# Tuning a minibinder against an ArsR family regulator

The target is a bacterial transcriptional regulator of the ArsR family, or possibly one domain of it.

Target sequence: MAASAQARLTRQSPKAAMVFAALGDPTRLALVVRLSDGSRCSIAQLSDGQPLTRQAISKHLRVLEDAHVVRSERAGRENLYVLDPKPIEDLRGYIELVSRQWDAALSRLKFFVEE

The starting binder is a three-helix miniprotein of 84 residues: SSSERSELIEYIRRLMRRLQRRVLRDEDSSKKALIALAASVAKANKLIKALASGDGDSLKEIKKAVRFIEKPAKIVKEAKEEKS

Predicted starting complex, target first:
């Protein structure tokens, strides 16, 4: 069972790595949380209340889109962004295994930082 | 200061375990809880790589990870309160 789960995680690591990397940034986390209720938002709406330019927000949305975490859909003259929950839900199957890996790694590194 | 680094790493481990338990409790909660845990795992992985490589200031990296991971933990706490 553990070996089978590890093999599956290894085969899917590039997709999972992209999703984790996309979410590991404070700006992108805020964007994804904003979209998590099913809202469909333009860049202007997503930029509102942010200290970043629309250009910076657009670059972050491209990272999220490349990881398939968000989709854009044309609505009239603007593009609306919406969360695609599937890549995030797909991580649910790996959460415990991945959590044990980071927990064990941090435990070992704790010794190094004590020196 | 080495004690501080160890304490902060242990604090990160506790936050992550708490987030994991909330996701596993199947509170029908949500994309927010799963998003928060996924983001926290991503930051923990970055921290592990930074500490393993030996590059940079380990305390600075650990503190960055603490500040980042506290945000998803707050999001999950706020989502729970809204359902109450």
């Amino acid at each position: 069972m553990a070996a089978s789960a590890q093999a599956r995680l290894t085969r899917q690591s590039p997709k999972a790595a992209m999703v984790f990397a996309a979410l590991g940034d404070p700006t992108r986390l805020a964007l994804v949380v904003r979209l998590s209720d099913g809202s469909r938002c333009s860049i202007a709406q997503l930029s509102d209340g942010q200290p970043l330019t629309r250009q910076a927000i657009s670059k972050h949305l491209r990272v999220l889109e490349d990881a398939h975490v968000v989709r854009s859909e044309r609505a009239g003259r603007e593009n609306l962004y919406v969360l695609d929950p599937k890549p995030i839900e797909d991580l649910r199957g790996y959460i415990e295994l991945v959590s044990r890996q980071w927990d064990a790694a941090l435990s070992r590194l704790k010794f190094f930082v004590e020196e | 200061s080495s004690s501080e680094r160890s304490e902060l790493i242990e604090y990160i481990r506790r936050l992550m375990r708490r987030l994991q338990r909330r996701v596993l409790r199947d509170e029908d909660s949500s994309k927010k809880a799963l998003i928060a845990l996924a983001a926290s795992v991503a930051k923990a992985n970055k921290l592990i790589k930074a500490l393993a490589s030996g590059d940079g200031d380990s305390l600075k990296e650990i503190k960055k990870a603490v500040r980042f991971i506290e945000k998803p933990a707050k999001i999950v706490k706020e989502a729970k309160e809204e359902k109450s």

The site is mostly helical. It includes the target's stretch from V19 to S36 and a long run from L83 to E115, mixing hydrophobic and charged side chains. All structures and binding effects here are computed, not measured. Each variant is compared with the parent, meaning the best design so far.

## 1. Positions 5 and 17

Q: This variant swaps R to E at position 5 and R to H at position 17. R5 touches target V113 and hydrogen-bonds to its backbone, while R17 forms a salt bridge with target D103. Does the pair favour or disfavour binding?

A: It is predicted to disfavour binding. No reliable bound structure emerges, but losing positive charge near target D103 and the acidic tail is a plausible cause.

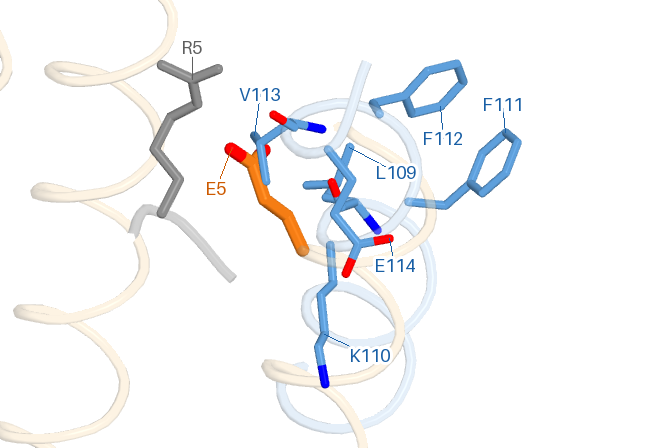
R to E at position 5, overlaid on the parent's pose near target V113 and E114, with the old side chain gray, the new one orange and target residues blue. Dashes in these pictures mark polar contacts in a single prediction; the text follows the consensus of the predictions, so the two can differ.

## 2. Positions 38 and 39

Q: Helix 2 takes A to I at both positions 38 and 39. A38 rests against target F20, and A39 against target L23 and L29. Would binding be weaker or stronger?

A: Much weaker, the prediction says. The variant cannot be placed with confidence. Two adjacent branched side chains may overfill the space.

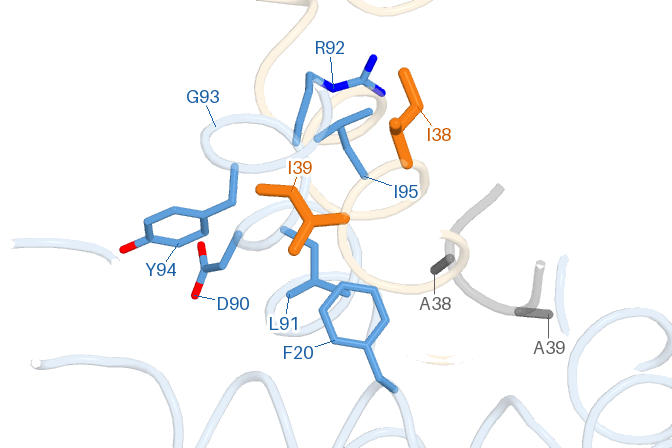
A to I at positions 38 and 39, overlaid on the parent's pose near target F20, L91 and I95.

## 3. Positions 2 and 72

Q: I'm tempted to skip S to N at position 2 with P to R at position 72. S2 touches target E114, and P72 target L29. Would I miss a better binder?

A: No, predicted binding declines, and the pose is uncertain. A charged arginine may be a poor neighbour for that leucine, though either swap could be responsible.

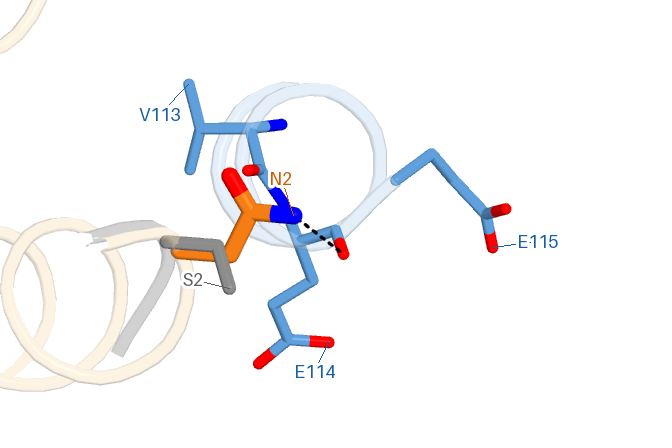
S to N at position 2, beside target V113, E114 and E115.

## 4. Positions 16 and 31

Q: M16 lies against target W102, and K31 against target S36 and L83. Do M to E at position 16 and K to Q at position 31 make the binder less effective?

A: Yes, far less in the prediction, with no dependable pose. One suspect is the charge placed against the tryptophan, since burying a carboxylate is costly.

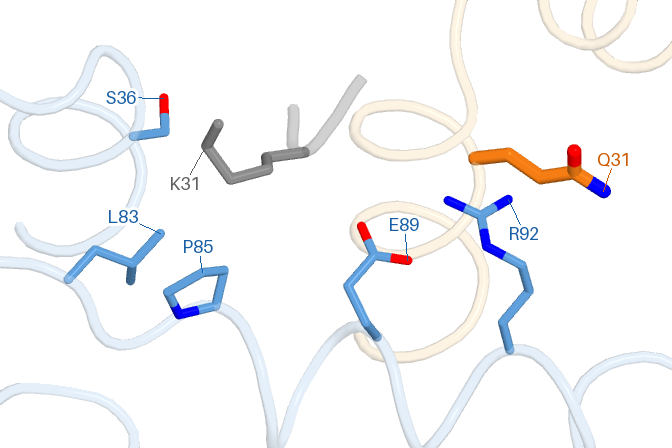
K to Q at position 31, overlaid on the parent's pose near target S36, L83 and P85.

## 5. Positions 35 and 45

Q: I35 nestles against target V32 and I88, while N45 only grazes target W102. How do I to Q at position 35 and N to G at position 45 affect binding?

A: They strongly disfavour it in the model, which settles on no clear pose. Glutamine may suit the greasy patch poorly, and glycine may loosen helix 2.

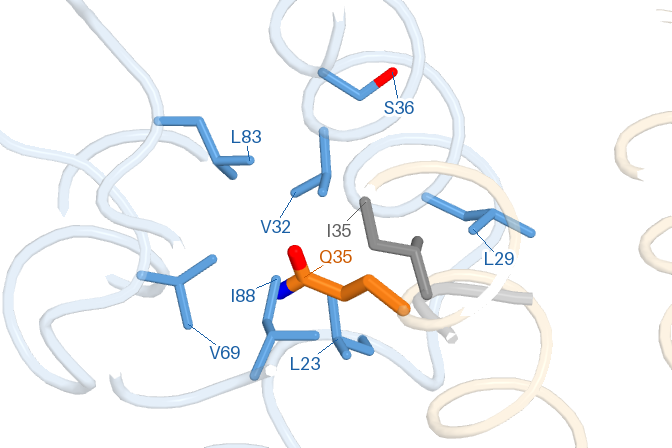
I to Q at position 35, overlaid on the parent's pose near target V32 and I88.

## 6. Positions 13 and 42

Q: R13 pairs with target D103 and touches L106 and S107 on the same helix. A42 meets target F20. Would R to W at position 13 with A to W at position 42 bind weaker or stronger?

A: Weaker, most likely, and the computed placement is unreliable. Tryptophan cannot keep the salt bridge, and it may be too large to replace the alanine.

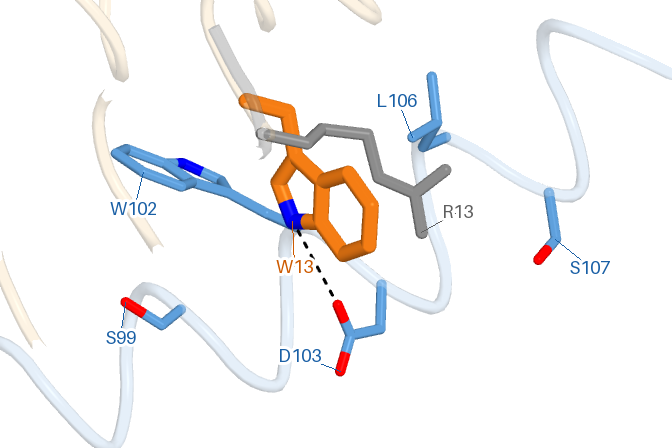
R to W at position 13, near target D103, L106 and S107.

## 7. Positions 6 and 13

Q: Next come S to L at position 6 and R to H at position 13. S6 touches target K110 and hydrogen-bonds to target E114, and R13 bridges to target D103. Would dropping this variant cost us a better binder?

A: No, binding is expected to decline. There is no trustworthy pose, but both swaps remove polar partners. Both replacements for R13 give up its charge, which may matter, although neither is tested alone.

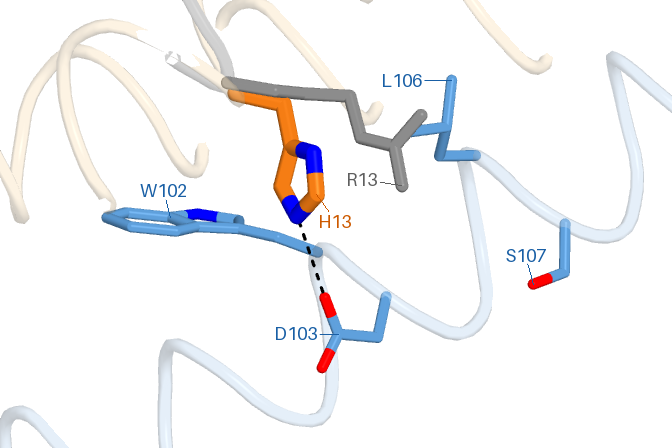
R to H at position 13, near target D103 and L106.

## 8. Positions 16 and 62

Q: M16 contacts target W102, and I62 has no lasting target contact. Do M to L at position 16 and I to L at position 62 make the binder less effective?

A: Yes, by prediction, and the docking is again uncertain. Methionine's flexibility may fit the tryptophan better than leucine or glutamate can, or the second swap may disturb the binder's fold.

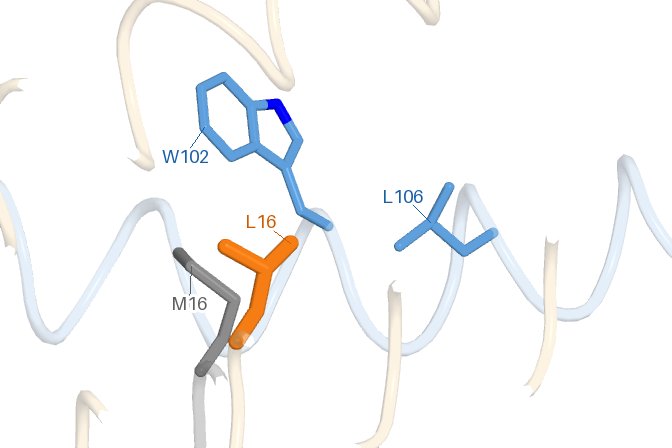
M to L at position 16, beside target W102 and L106.

## 9. Position 31

Q: K31 sits against target S36 and L83. Does K to I at position 31 favour or disfavour binding?

A: It greatly favours predicted binding, and this variant becomes the parent. I31 meets target P85 and I88, and binder K32 gains contact with target S36. This nonpolar patch probably prefers a hydrophobic partner. The earlier glutamine here is polar, though it comes with another swap.

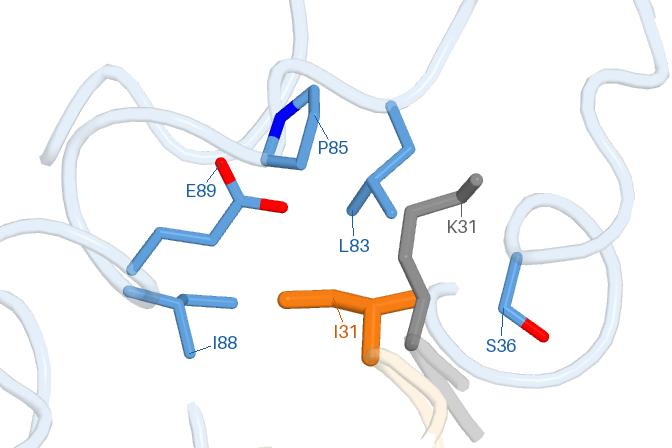
K to I at position 31, among target S36, L83, P85 and I88.

## 10. Positions 10 and 46

Q: E10 forms a salt bridge with target K110, and K46 hydrogen-bonds to the backbone of target G24. Would E to D at position 10 with K to Q at position 46 bind weaker or stronger?

A: Stronger, the model suggests, so both swaps carry forward. Each keeps its polar interaction and adds close contact with the same partner. Binder Q20 and L24 gain hydrogen bonds to target W102 and R92 respectively, while binder K32 and I75 lose contacts. A snugger fit may explain the gain, but the credit cannot be divided here.

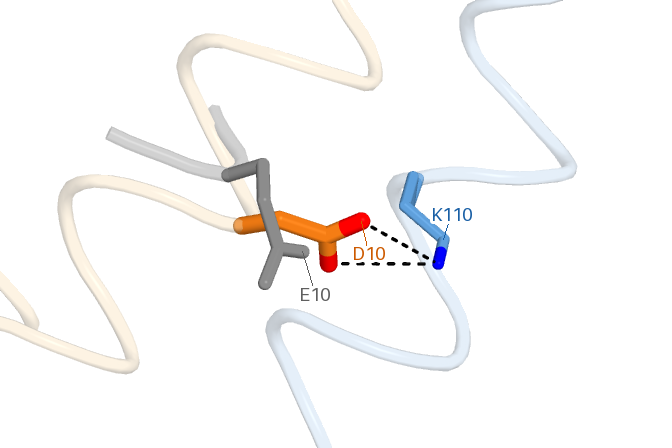
E to D at position 10, beside target K110.

## 11. Positions 38 and 52

Q: A38 touches target F20, and A52 just brushes target L109. If I leave out A to V at position 38 with A to E at position 52, do I miss a better binder?

A: Yes, it is predicted to bind better and becomes the parent. V38 reaches target F20, L23, L91 and I95, and E52 leans on target L109, although binder D26 loses a backbone hydrogen bond to target R92. Valine plausibly fills a hydrophobic pocket, but its effect is not isolated.

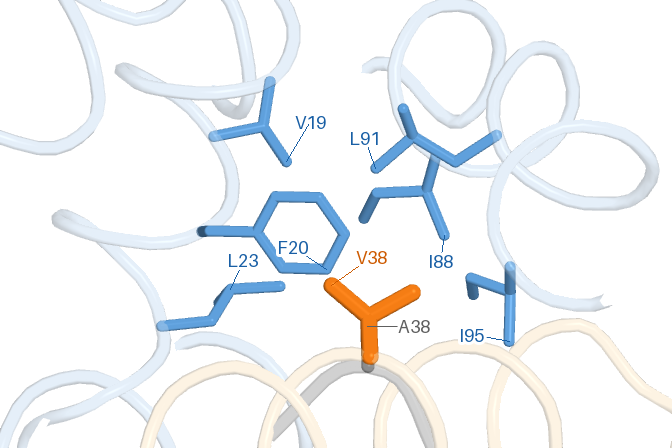
A to V at position 38, among target F20, L23, L91 and I95.

## 12. Positions 5 and 68

Q: R5 touches target V113 and E115 and hydrogen-bonds to the former's backbone. F68 covers target G24, D25, P26 and L29. Do R to L at position 5 and F to L at position 68 make the binder less effective?

A: Yes, the predicted loss is large. L5 still touches target V113 but loses the hydrogen bond, and L68 makes no stable contact. Binder A39 also slips off target L23. Leucine seems to replace neither arginine's hydrogen bonding nor the broad aromatic ring.

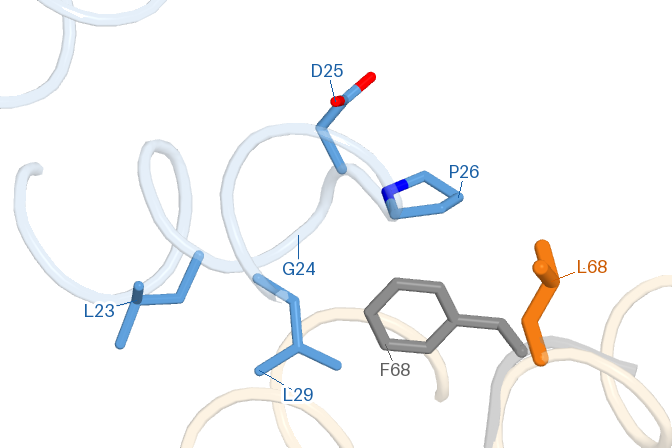
F to L at position 68, near target G24, D25, P26 and L29.

## 13. Positions 20 and 38

Q: Q20 hydrogen-bonds to target S99, and V38 sits among target F20, L23, L91 and I95. What do Q to L at position 20 and V to I at position 38 do for binding?

A: They are computed to disfavour it heavily. L20 exchanges the hydrogen bond for contact with target I95 and W102, while I38 gains target I88 and loses I95. Both variants containing I38 fare badly, hinting at a size limit, but each carries a second swap.

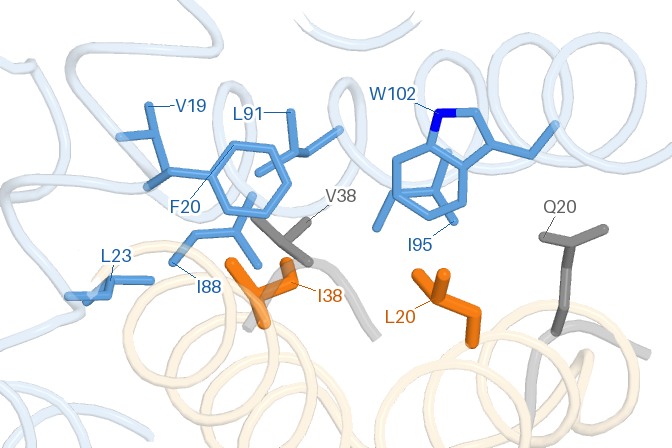
V to I at position 38 and Q to L at position 20, near target F20, L23, I95 and W102.

## 14. Positions 10 and 45

Q: D10 touches target K110 and forms a salt bridge with it, and N45 skims target W102. Would D to E at position 10 with N to L at position 45 bind weaker or stronger?

A: Probably neither. The predictions are roughly equal, so the parent stays. E10 keeps the salt bridge and L45 meets target V98. Binder Q20 gains contact with target I95, while binder V23 loses a backbone hydrogen bond to target R92. These small changes may balance.

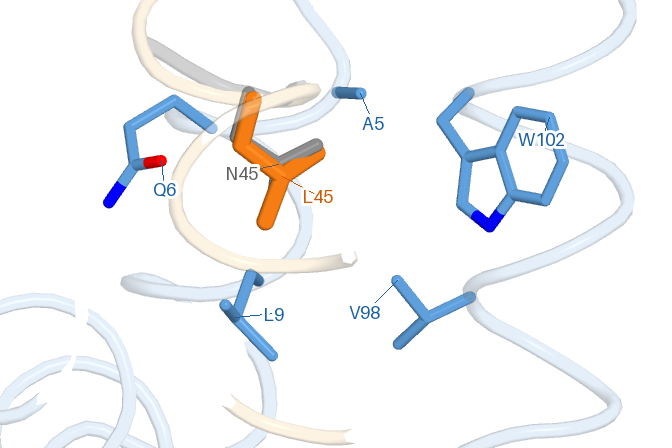
N to L at position 45, near target V98 and W102.

## 15. Position 45

Q: What about N to L at position 45 alone, where asparagine has only slight contact with target W102? Would skipping it mean missing a better binder?

A: No, predicted binding is about the same, and N45 stays. L45 merely grazes target Q6 and W102. Together with the previous variant, this suggests that either acid serves at position 10, so Q46 may account for more of their shared gain.

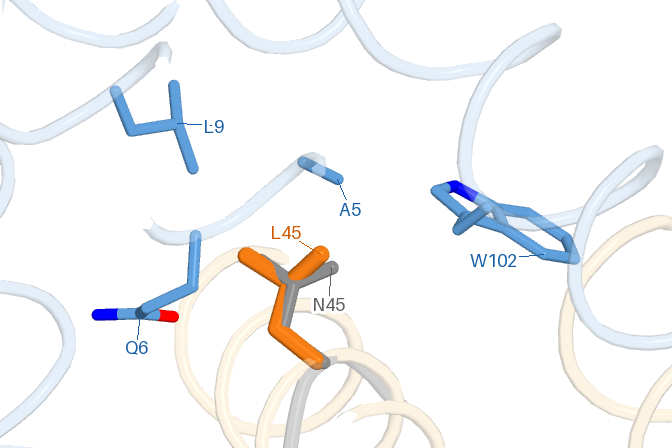
N to L at position 45, near target Q6 and W102.

## 16. Position 41

Q: V41 rests on target F20. Does V to T at position 41 make the binder less effective?

A: Yes, far less, according to the prediction. T41 still touches target F20, and binder R17 sits closer to target D103. However, binder R5 loses packing with target V113, as does binder I9 with target L106 and K110. Threonine resembles valine in shape, so burying its hydroxyl is the likely cost.

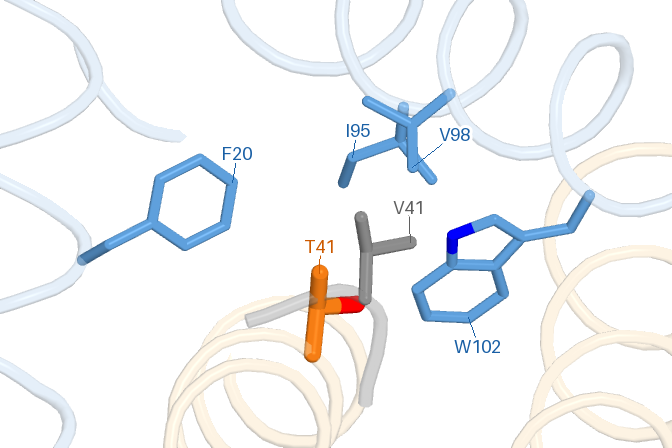
V to T at position 41, near target F20, I95, V98 and W102.

## 17. Position 83

Q: Binder K83, at the end of helix 3, makes no persistent target contact. Does K to S at position 83 favour or disfavour binding?

A: Neither, in the prediction, and the parent is kept. S83 also stays clear of the target, which probably explains the indifference.

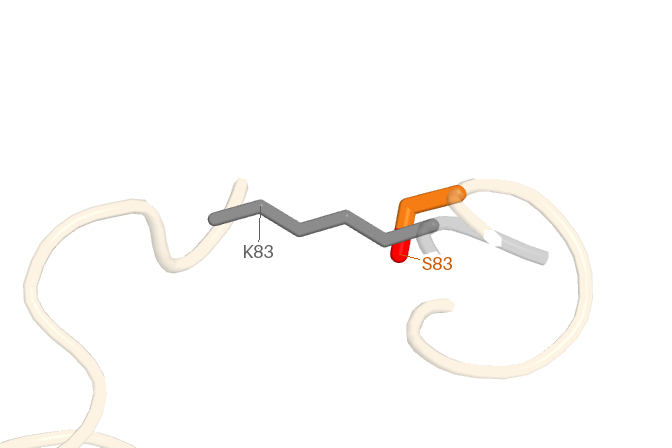
K to S at position 83, with no target residue close enough to draw.

## What this target wants

The best design comes from variant 11 and carries D10, I31, V38, Q46 and E52. It has a confidently modelled interface and is predicted to bind far better than the starting design.

Final sequence: SSSERSELIDYIRRLMRRLQRRVLRDEDSSIKALIALVASVAKANQLIKALESGDGDSLKEIKKAVRFIEKPAKIVKEAKEEKS

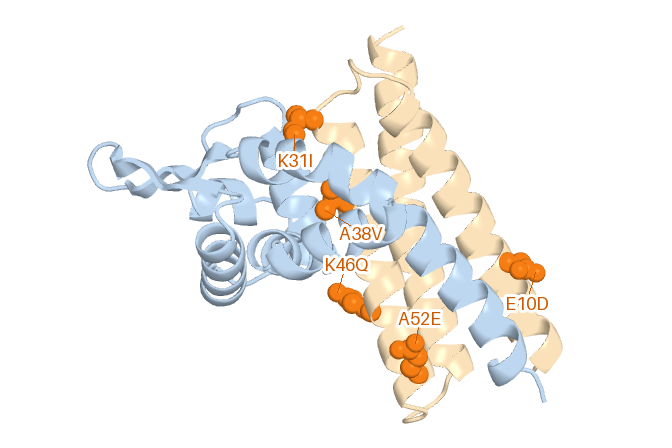
The final complex, with the target pale blue, the binder pale orange and the side chains that differ from the start as orange spheres.

The predictions favour a hydrophobic face on binder helix 2. The clearest single-swap evidence supports isoleucine at position 31, against target P85 and I88, and valine over threonine at position 41, against target F20. Paired swaps point more tentatively to I35, a modestly sized V38 and small residues at positions 39 and 42. Binder M16 against target W102 and the aromatic F68 over target G24 to L29 also look worth keeping.

Around that core, the predictions favour matched polar partners on the binder: R13 and R17 for target D103, an acid at position 10 for target K110, and hydrogen bonds from R5, S6, Q20 and Q46. Binder positions 45 and 83 tolerate the swaps tested alone. The changes to avoid appear to be polar groups in the hydrophobic face, bulk where the helices sit close, and greasy side chains in place of existing hydrogen bonds or salt bridges.